Edits to a nanobody against a Streptomyces ATP-binding protein

The target is an ATP-binding protein from Streptomyces: MQGVPVRAAEARNFVHDLLHKIGSPVDDLALVDALLVTTELVTNAQRHGGGLTGFTARVVEGCLEVAVEDGSAHCPAAASPQTPGRDPGATGGYGWPLIQRLARSVEITATVTGKTIRVILPL

The starting nanobody, numbered sequentially along its chain: QLQLVESGGGLVQAGGSMRLSCAASGTLRIYAMGWHRQAPGKQRELVARIDSGGTDYDDSVKGRFTISRDNTKNTVYLQMNSLKVEDTAVYYCAAVVFKDGSYVVSLRAYWGQGTQVTVSS

The predicted pose of the binder on its target:
Amino acid sequence: MQGVPVRAAEARNFVHDLLHKIGSPVDDLALVDALLVTTELVTNAQRHGGGLTGFTARVVEGCLEVAVEDGSAHCPAAASPQTPGRDPGATGGYGWPLIQRLARSVEITATVTGKTIRVILPL
Amino acid sequence: QLQLVESGGGLVQAGGSMRLSCAASGTLRIYAMGWHRQAPGKQRELVARIDSGGTDYDDSVKGRFTISRDNTKNTVYLQMNSLKVEDTAVYYCAAVVFKDGSYVVSLRAYWGQGTQVTVSS
Repeated sequence: MQGVPVRAAEARNFVHDLLHKIGSPVDDLALVDALLVTTELVTNAQRHGGGLTGFTARVVEGCLEVAVEDGSAHCPAAASPQTPGRDPGATGGYGWPLIQRLARSVEITATVTGKTIRVILPL
Repeated sequence: QLQLVESGGGLVQAGGSMRLSCAASGTLRIYAMGWHRQAPGKQRELVARIDSGGTDYDDSVKGRFTISRDNTKNTVYLQMNSLKVEDTAVYYCAAVVFKDGSYVVSLRAYWGQGTQVTVSS
């Protein structure tokens, strides 16, 4: 197990619970997409980001905002586009191209210790 | 805001024991606490974690290290027995803070400054 105190399964479960407690029903496909993107963001931070340091999910105006902070200055999306056709073999399996395809927006902001990736998804 | 203060590190002979402490100060709800370590030239790795669901240990320390938590003091302990030279590292306390609201959930990691543990042969 990677040495990060915040786990992907925990973040995914918290997103699941958040989306069930809001007052409006969430489409099943939107829920699946939200959980997939959450899992990929957290896994990316742990594999390539030097460890996850923060996670926030917020529902605003019919969208889900997921923000992930990590300890790596490496910024794959800001430096160049992801290569199409990534191999979908592992848990999560889809990587950065899936996030970019499902998201209404993706923003990457450098921080003193790393970066924040913020994704907006339609619900 | 959360501050983590580690104590208890130092020099110990192989086969010996040492107890690390980490006190959390602040008003935030702590979801999990744990210990990580980083040897020179290596990545930081999980040693032990404790949350309401129980404890989790790296395989290299199972049976030798015990994590425990005093909820009344917001303090976590790492009892390290049968120490080996390979256990030499800077040990970091970590805490995960949980916040929620009607439309938001967040988890944030906080780290201590680290305490050196050196095991001599």

The binding outcomes here come from predicted structures, so both are computed rather than measured.

With L107D, the binder is predicted to hold the target far less firmly than the starting design, which serves as the reference until a mutant improves on it. Leu107, in the binder's CDR3 loop, rests against target Val6, Phe14 and Phe55 and forms a backbone hydrogen bond with Phe55. The mutant cannot be placed reliably on the target, so its contacts are unknown. Burying a charged aspartate among these hydrophobic side chains is probably too costly.

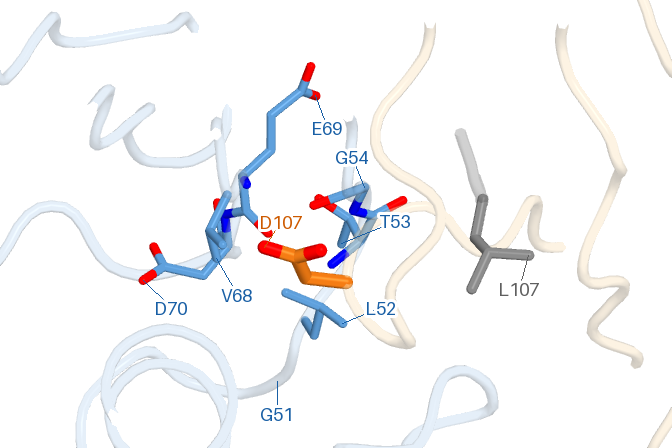
L107D laid onto the starting design's pose near target Leu52, Thr53 and Glu69, with the old side chain gray, the new one orange and target residues blue. In every panel, a dashed line is a polar contact in that particular model; the text goes by what most predictions agree on, which may be fewer bonds.

With S106R, the modelled binder grips the target worse. Ser106 in CDR3 lies against target Thr56, whereas arginine gives up that contact and comes close to target Arg58. Repulsion between the positive charges is a likely cause, and serine stays.

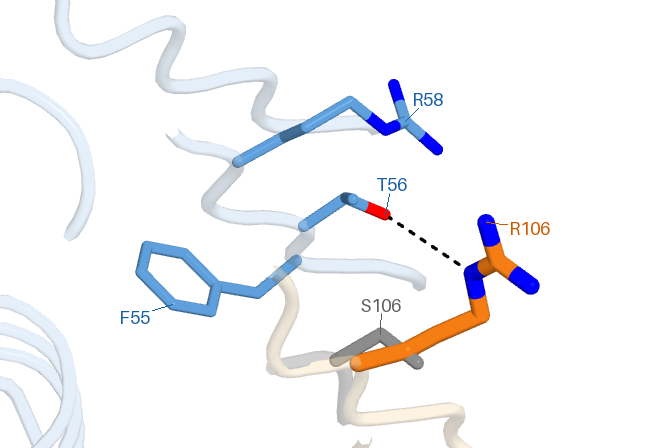
S106R with target Phe55, Thr56 and Arg58.

According to the prediction, F98I makes the binder better at holding the target. Both side chains at this CDR3 position touch Phe14 on a target helix. Elsewhere, binder Ser106 gains hydrogen bonds to target Thr56 and the backbone of target Phe55. The smaller isoleucine may let the loop settle against the target strand while preserving the hydrophobic contact. This mutant becomes the reference.

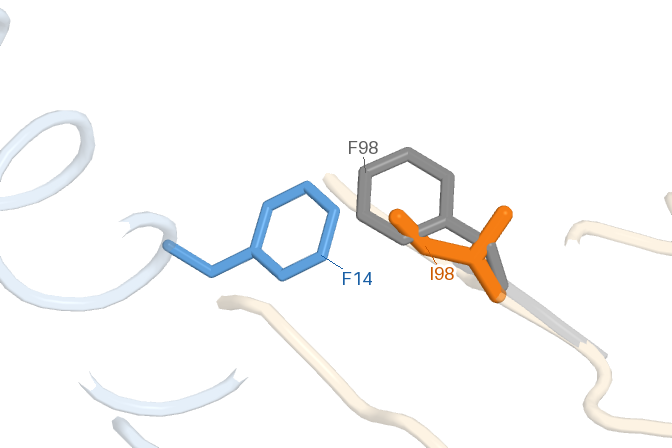
F98I beside target Phe14.

For S102A, predicted binding is essentially flat. Serine and alanine at this CDR3 position both only graze target Leu18, Lys21 and Ile22, which suggests that the hydroxyl contributes little. Binder Val105 loses its contact with target Leu18 at no evident cost. The edit is not kept.

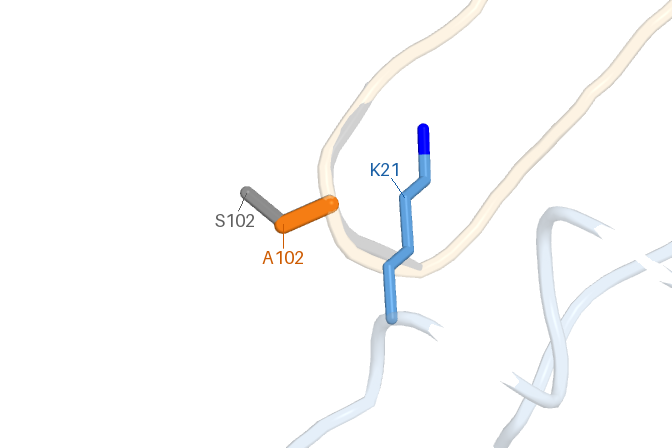
S102A near target Lys21.

Applied to the reference, K99Y is predicted to benefit binding. Neither lysine nor tyrosine at this CDR3 position makes a lasting contact with the target. Binder Arg49 shifts its hydrogen bond from the backbone of target Pro5 to that of Gly3 and stops packing against target Arg7, while binder Tyr31 loses its packing against target Glu10. These changes do not explain the gain. The reference now carries F98I+K99Y.

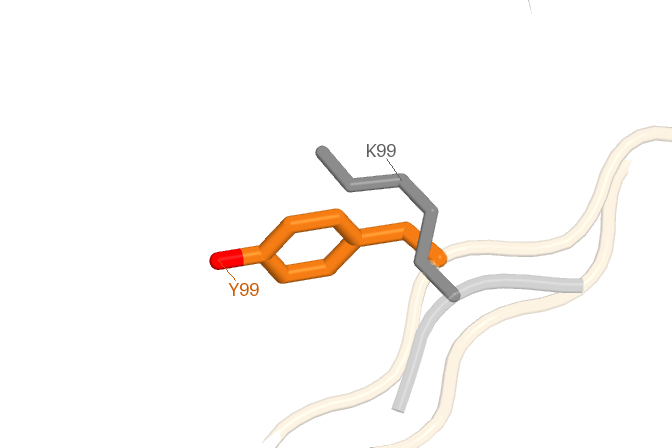
K99Y, with no target residue close enough to be drawn.

The mutant V104W+L107F shows a loss of predicted affinity. In CDR3, Trp104 lies against target Arg58, as valine does. Phe107 keeps the backbone bond to target Phe55 and, where the reference's leucine touches Phe14, also reaches target Val6, Leu52 and Phe55. Wider contact is therefore no guarantee of improvement. The rings may crowd the interface, but neither edit is tested alone, and both are dropped.

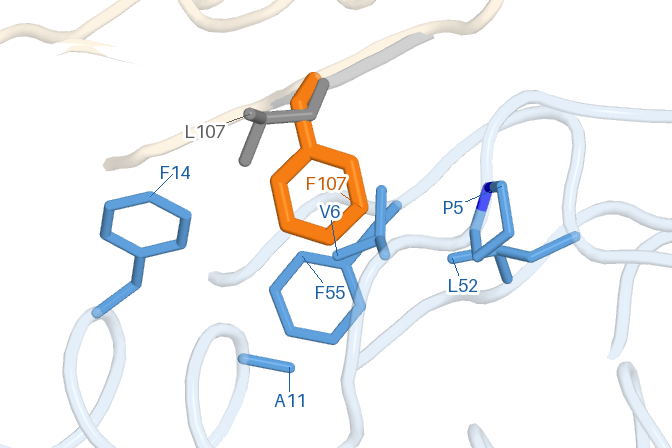
L107F among target Val6, Phe14, Leu52 and Phe55.

With R49S, the binder is expected to hold the target less firmly. Arg49 in CDR2 forms a salt bridge with target Glu10 and a hydrogen bond to the backbone of target Gly3, while the short serine makes no stable contact. Those interactions appear to outweigh the cost of sitting near positively charged target Arg7, and the reference keeps its arginine.

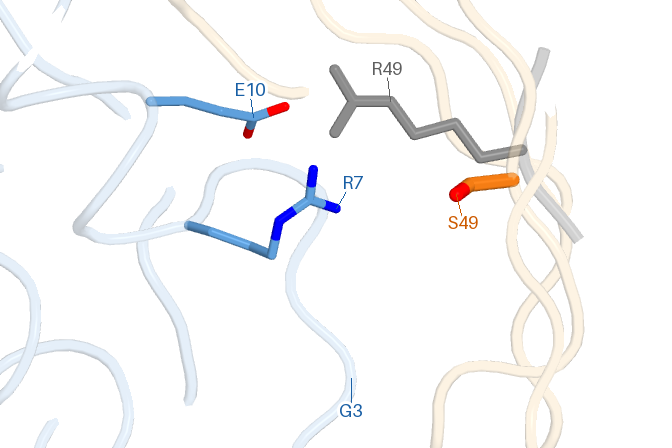
R49S with target Gly3, Arg7 and Glu10.

With V105A, the binder grips the target far worse in the prediction. This CDR3 residue retains its backbone hydrogen bond with target Ala57, but alanine no longer reaches target Phe14. The loss suggests that backbone pairing needs hydrophobic packing beside it, and valine's preference for an extended strand may also matter. Valine stays.

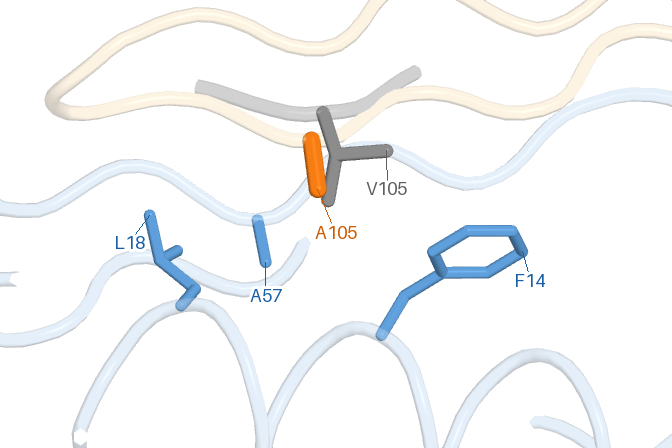
V105A with target Phe14, Leu18 and Ala57.

According to the prediction, V96M makes the binder worse at holding the target. Val96, near the start of CDR3, sits against target Pro5. Methionine touches target Val4 and Val6 instead, and binder Ala109 also loses contact with Pro5. A longer side chain seems to disturb the fit around this target loop, and the edit is set aside.

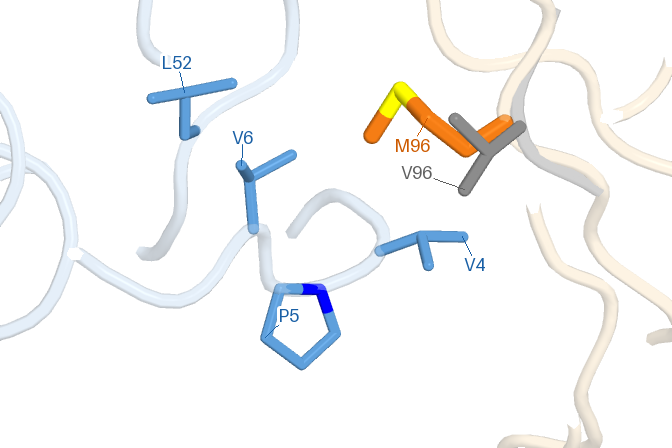
V96M among target Val4, Pro5, Val6 and Leu52.

For R49G+V105L, predicted binding is sharply down. Glycine at binder position 49 gives up the salt bridge to target Glu10 and the hydrogen bond to target Gly3. Leu105 preserves valine's contacts with target Phe14 and Ala57 and adds Phe55. R49S suggests that losing the arginine accounts for some of the decline, although the share of each edit is unknown. Neither is kept.

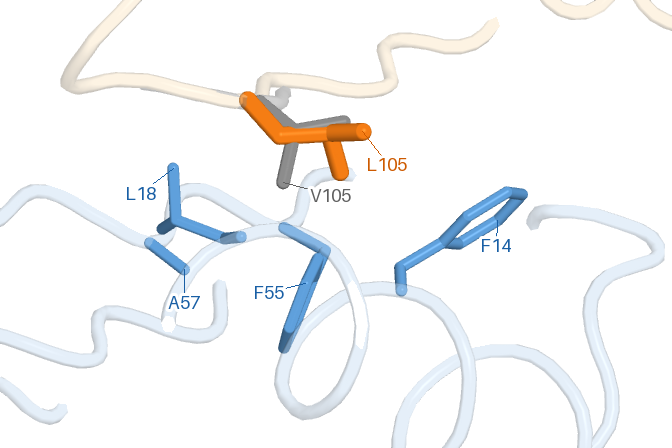
V105L with target Phe14, Leu18, Phe55 and Ala57.

Applied to the reference, V104Y+V105L is predicted to be detrimental to binding. Tyr104 maintains the contact with target Arg58, and Leu105 again adds target Phe55 while keeping Phe14 and the bond to Ala57. These contacts offer no clear cause. Both edits remove a beta-branched valine, whose shape may suit this extended part of CDR3, but their effects cannot be separated. The reference is unchanged.

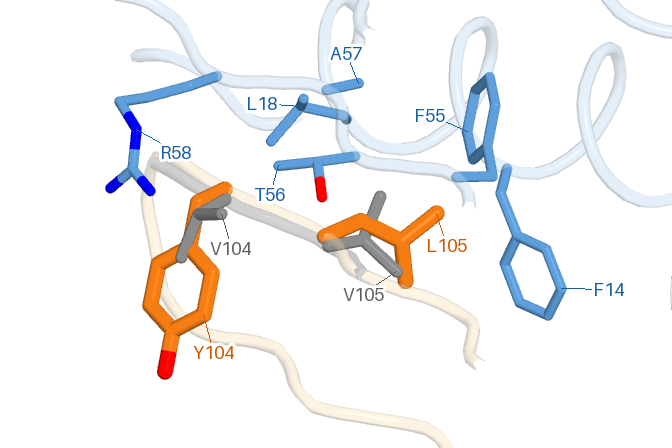
V104Y+V105L with target Phe14, Phe55, Ala57 and Arg58.

The mutant S106I+L107T shows a large loss of predicted affinity. Ile106 still touches target Thr56 but lacks serine's hydrogen bonds to that residue and to the backbone of target Phe55. Thr107 keeps its own backbone bond to Phe55 and touches target Val6 and Phe14, placing a smaller, more polar side chain in hydrophobic surroundings. Either change could be responsible, and the pair is discarded.

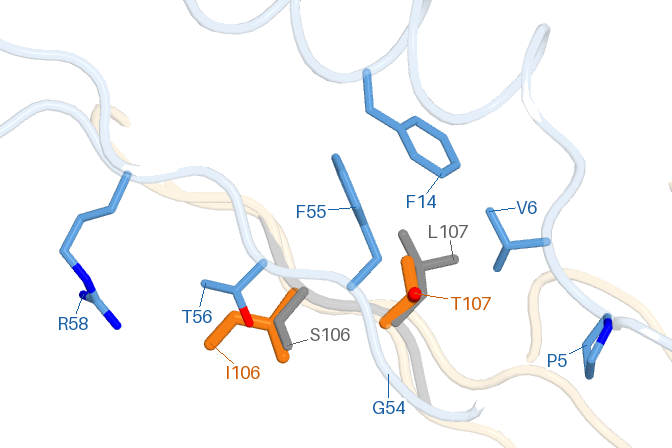
S106I+L107T with target Val6, Phe14, Phe55 and Thr56.

With V97T+A109P, the binder is predicted to hold the target more firmly. Both edits lie in CDR3, and position 97 has no persistent target contact before or after. Ala109 touches target Pro5 and forms a backbone hydrogen bond with target Thr53. Proline, which has no amide hydrogen, loses that bond but nestles against target Pro5, Val6, Leu52 and Thr53. Binder Tyr31 and His36 also regain packing against target Glu10 and Gly3, respectively. Proline's fit and rigidity are plausible reasons for the gain, though V97T may contribute. Both edits join the reference.

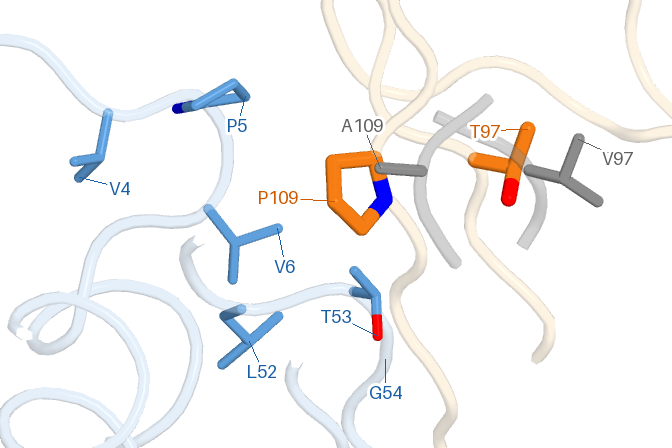
V97T+A109P with target Pro5, Val6, Leu52 and Thr53.

With Y103I, the modelled binder grips the target about the same. Tyr103 in CDR3 leans on target Ile22 and Val59. Isoleucine loses this packing but retains the backbone hydrogen bond with Val59, so the main chain may matter more here than the ring. The reference keeps tyrosine.

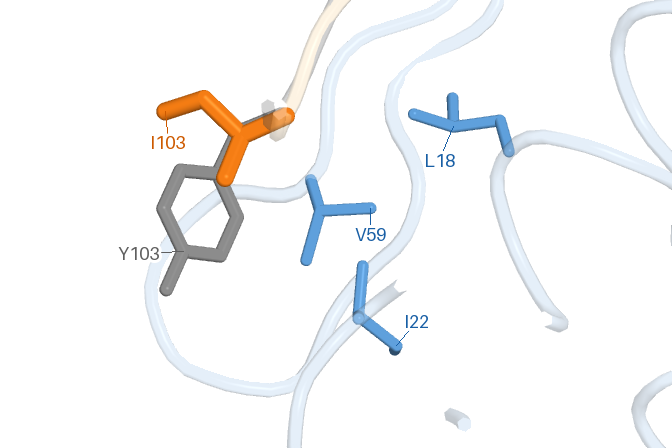
Y103I with target Leu18, Ile22 and Val59.

According to the prediction, V96R+V104E makes the binder worse at holding the target. Val96 touches target Pro5 and Val6. Arginine adds hydrogen bonds to the backbones of target Val4, Leu52 and Thr53 but, like methionine, loses Pro5. Glu104 lies against target Thr56 and Arg58 without forming a salt bridge. Poorer packing or the cost of partly burying charges may outweigh the new bonds, though neither edit can be blamed alone. Both are left out.

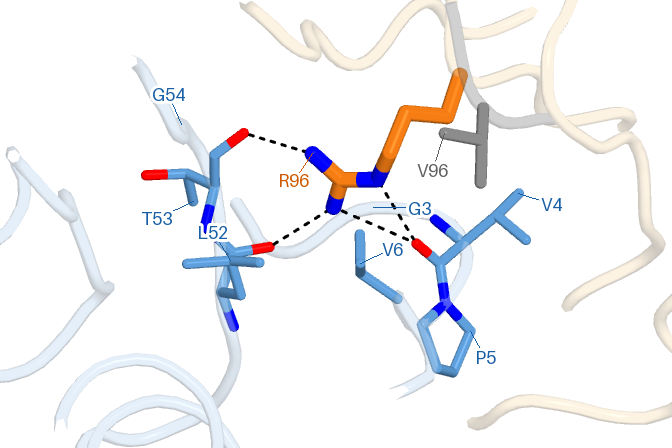
V96R among target Val4, Pro5, Val6, Leu52 and Thr53.

The best design of the series carries V97T+F98I+K99Y+A109P. Its interface is modelled with confidence, and its predicted binding is far better than that of the starting design.

Its sequence is: QLQLVESGGGLVQAGGSMRLSCAASGTLRIYAMGWHRQAPGKQRELVARIDSGGTDYDDSVKGRFTISRDNTKNTVYLQMNSLKVEDTAVYYCAAVTIYDGSYVVSLRPYWGQGTQVTVSS

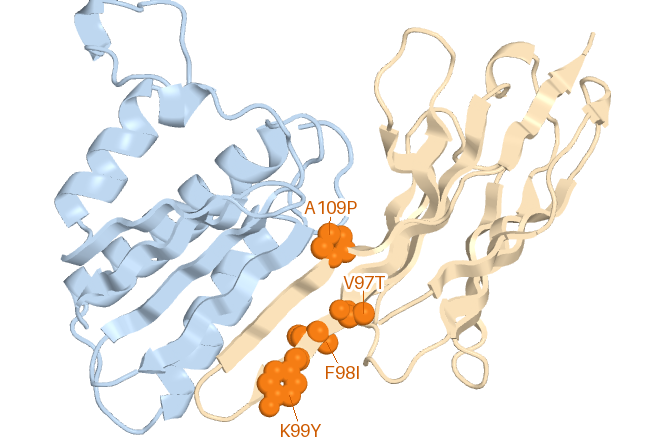
The final complex, with the target pale blue, the binder pale orange and the side chains that differ from the start as orange spheres.

Against this target, the predictions favor a CDR3 that runs alongside the target strand, with binder positions 103, 105 and 107 pairing through their backbones with target Val59, Ala57 and Phe55. They favor medium-sized aliphatic side chains around target Phe14, supplied by binder Ile98, Val105 and Leu107, and compact ones against target Pro5 and Val6, supplied by Val96 and Pro109, the latter tested only with Thr97. Polar support comes from a small hydrogen-bonding serine at binder position 106 and an arginine at 49 that reaches target Glu10. Tyrosine is preferred to lysine at binder position 99 for no evident reason, while 102 tolerates alanine and 103 tolerates isoleucine.

The predictions disfavor aspartate at binder position 107, shrinking Val105, removing Arg49, lengthening Val96 and placing a positive charge at 106 beside target Arg58. Aromatic or acidic replacements for Val104, leucine at 105, isoleucine at 106, and phenylalanine or threonine at 107 also warrant caution, although they appear only in paired edits.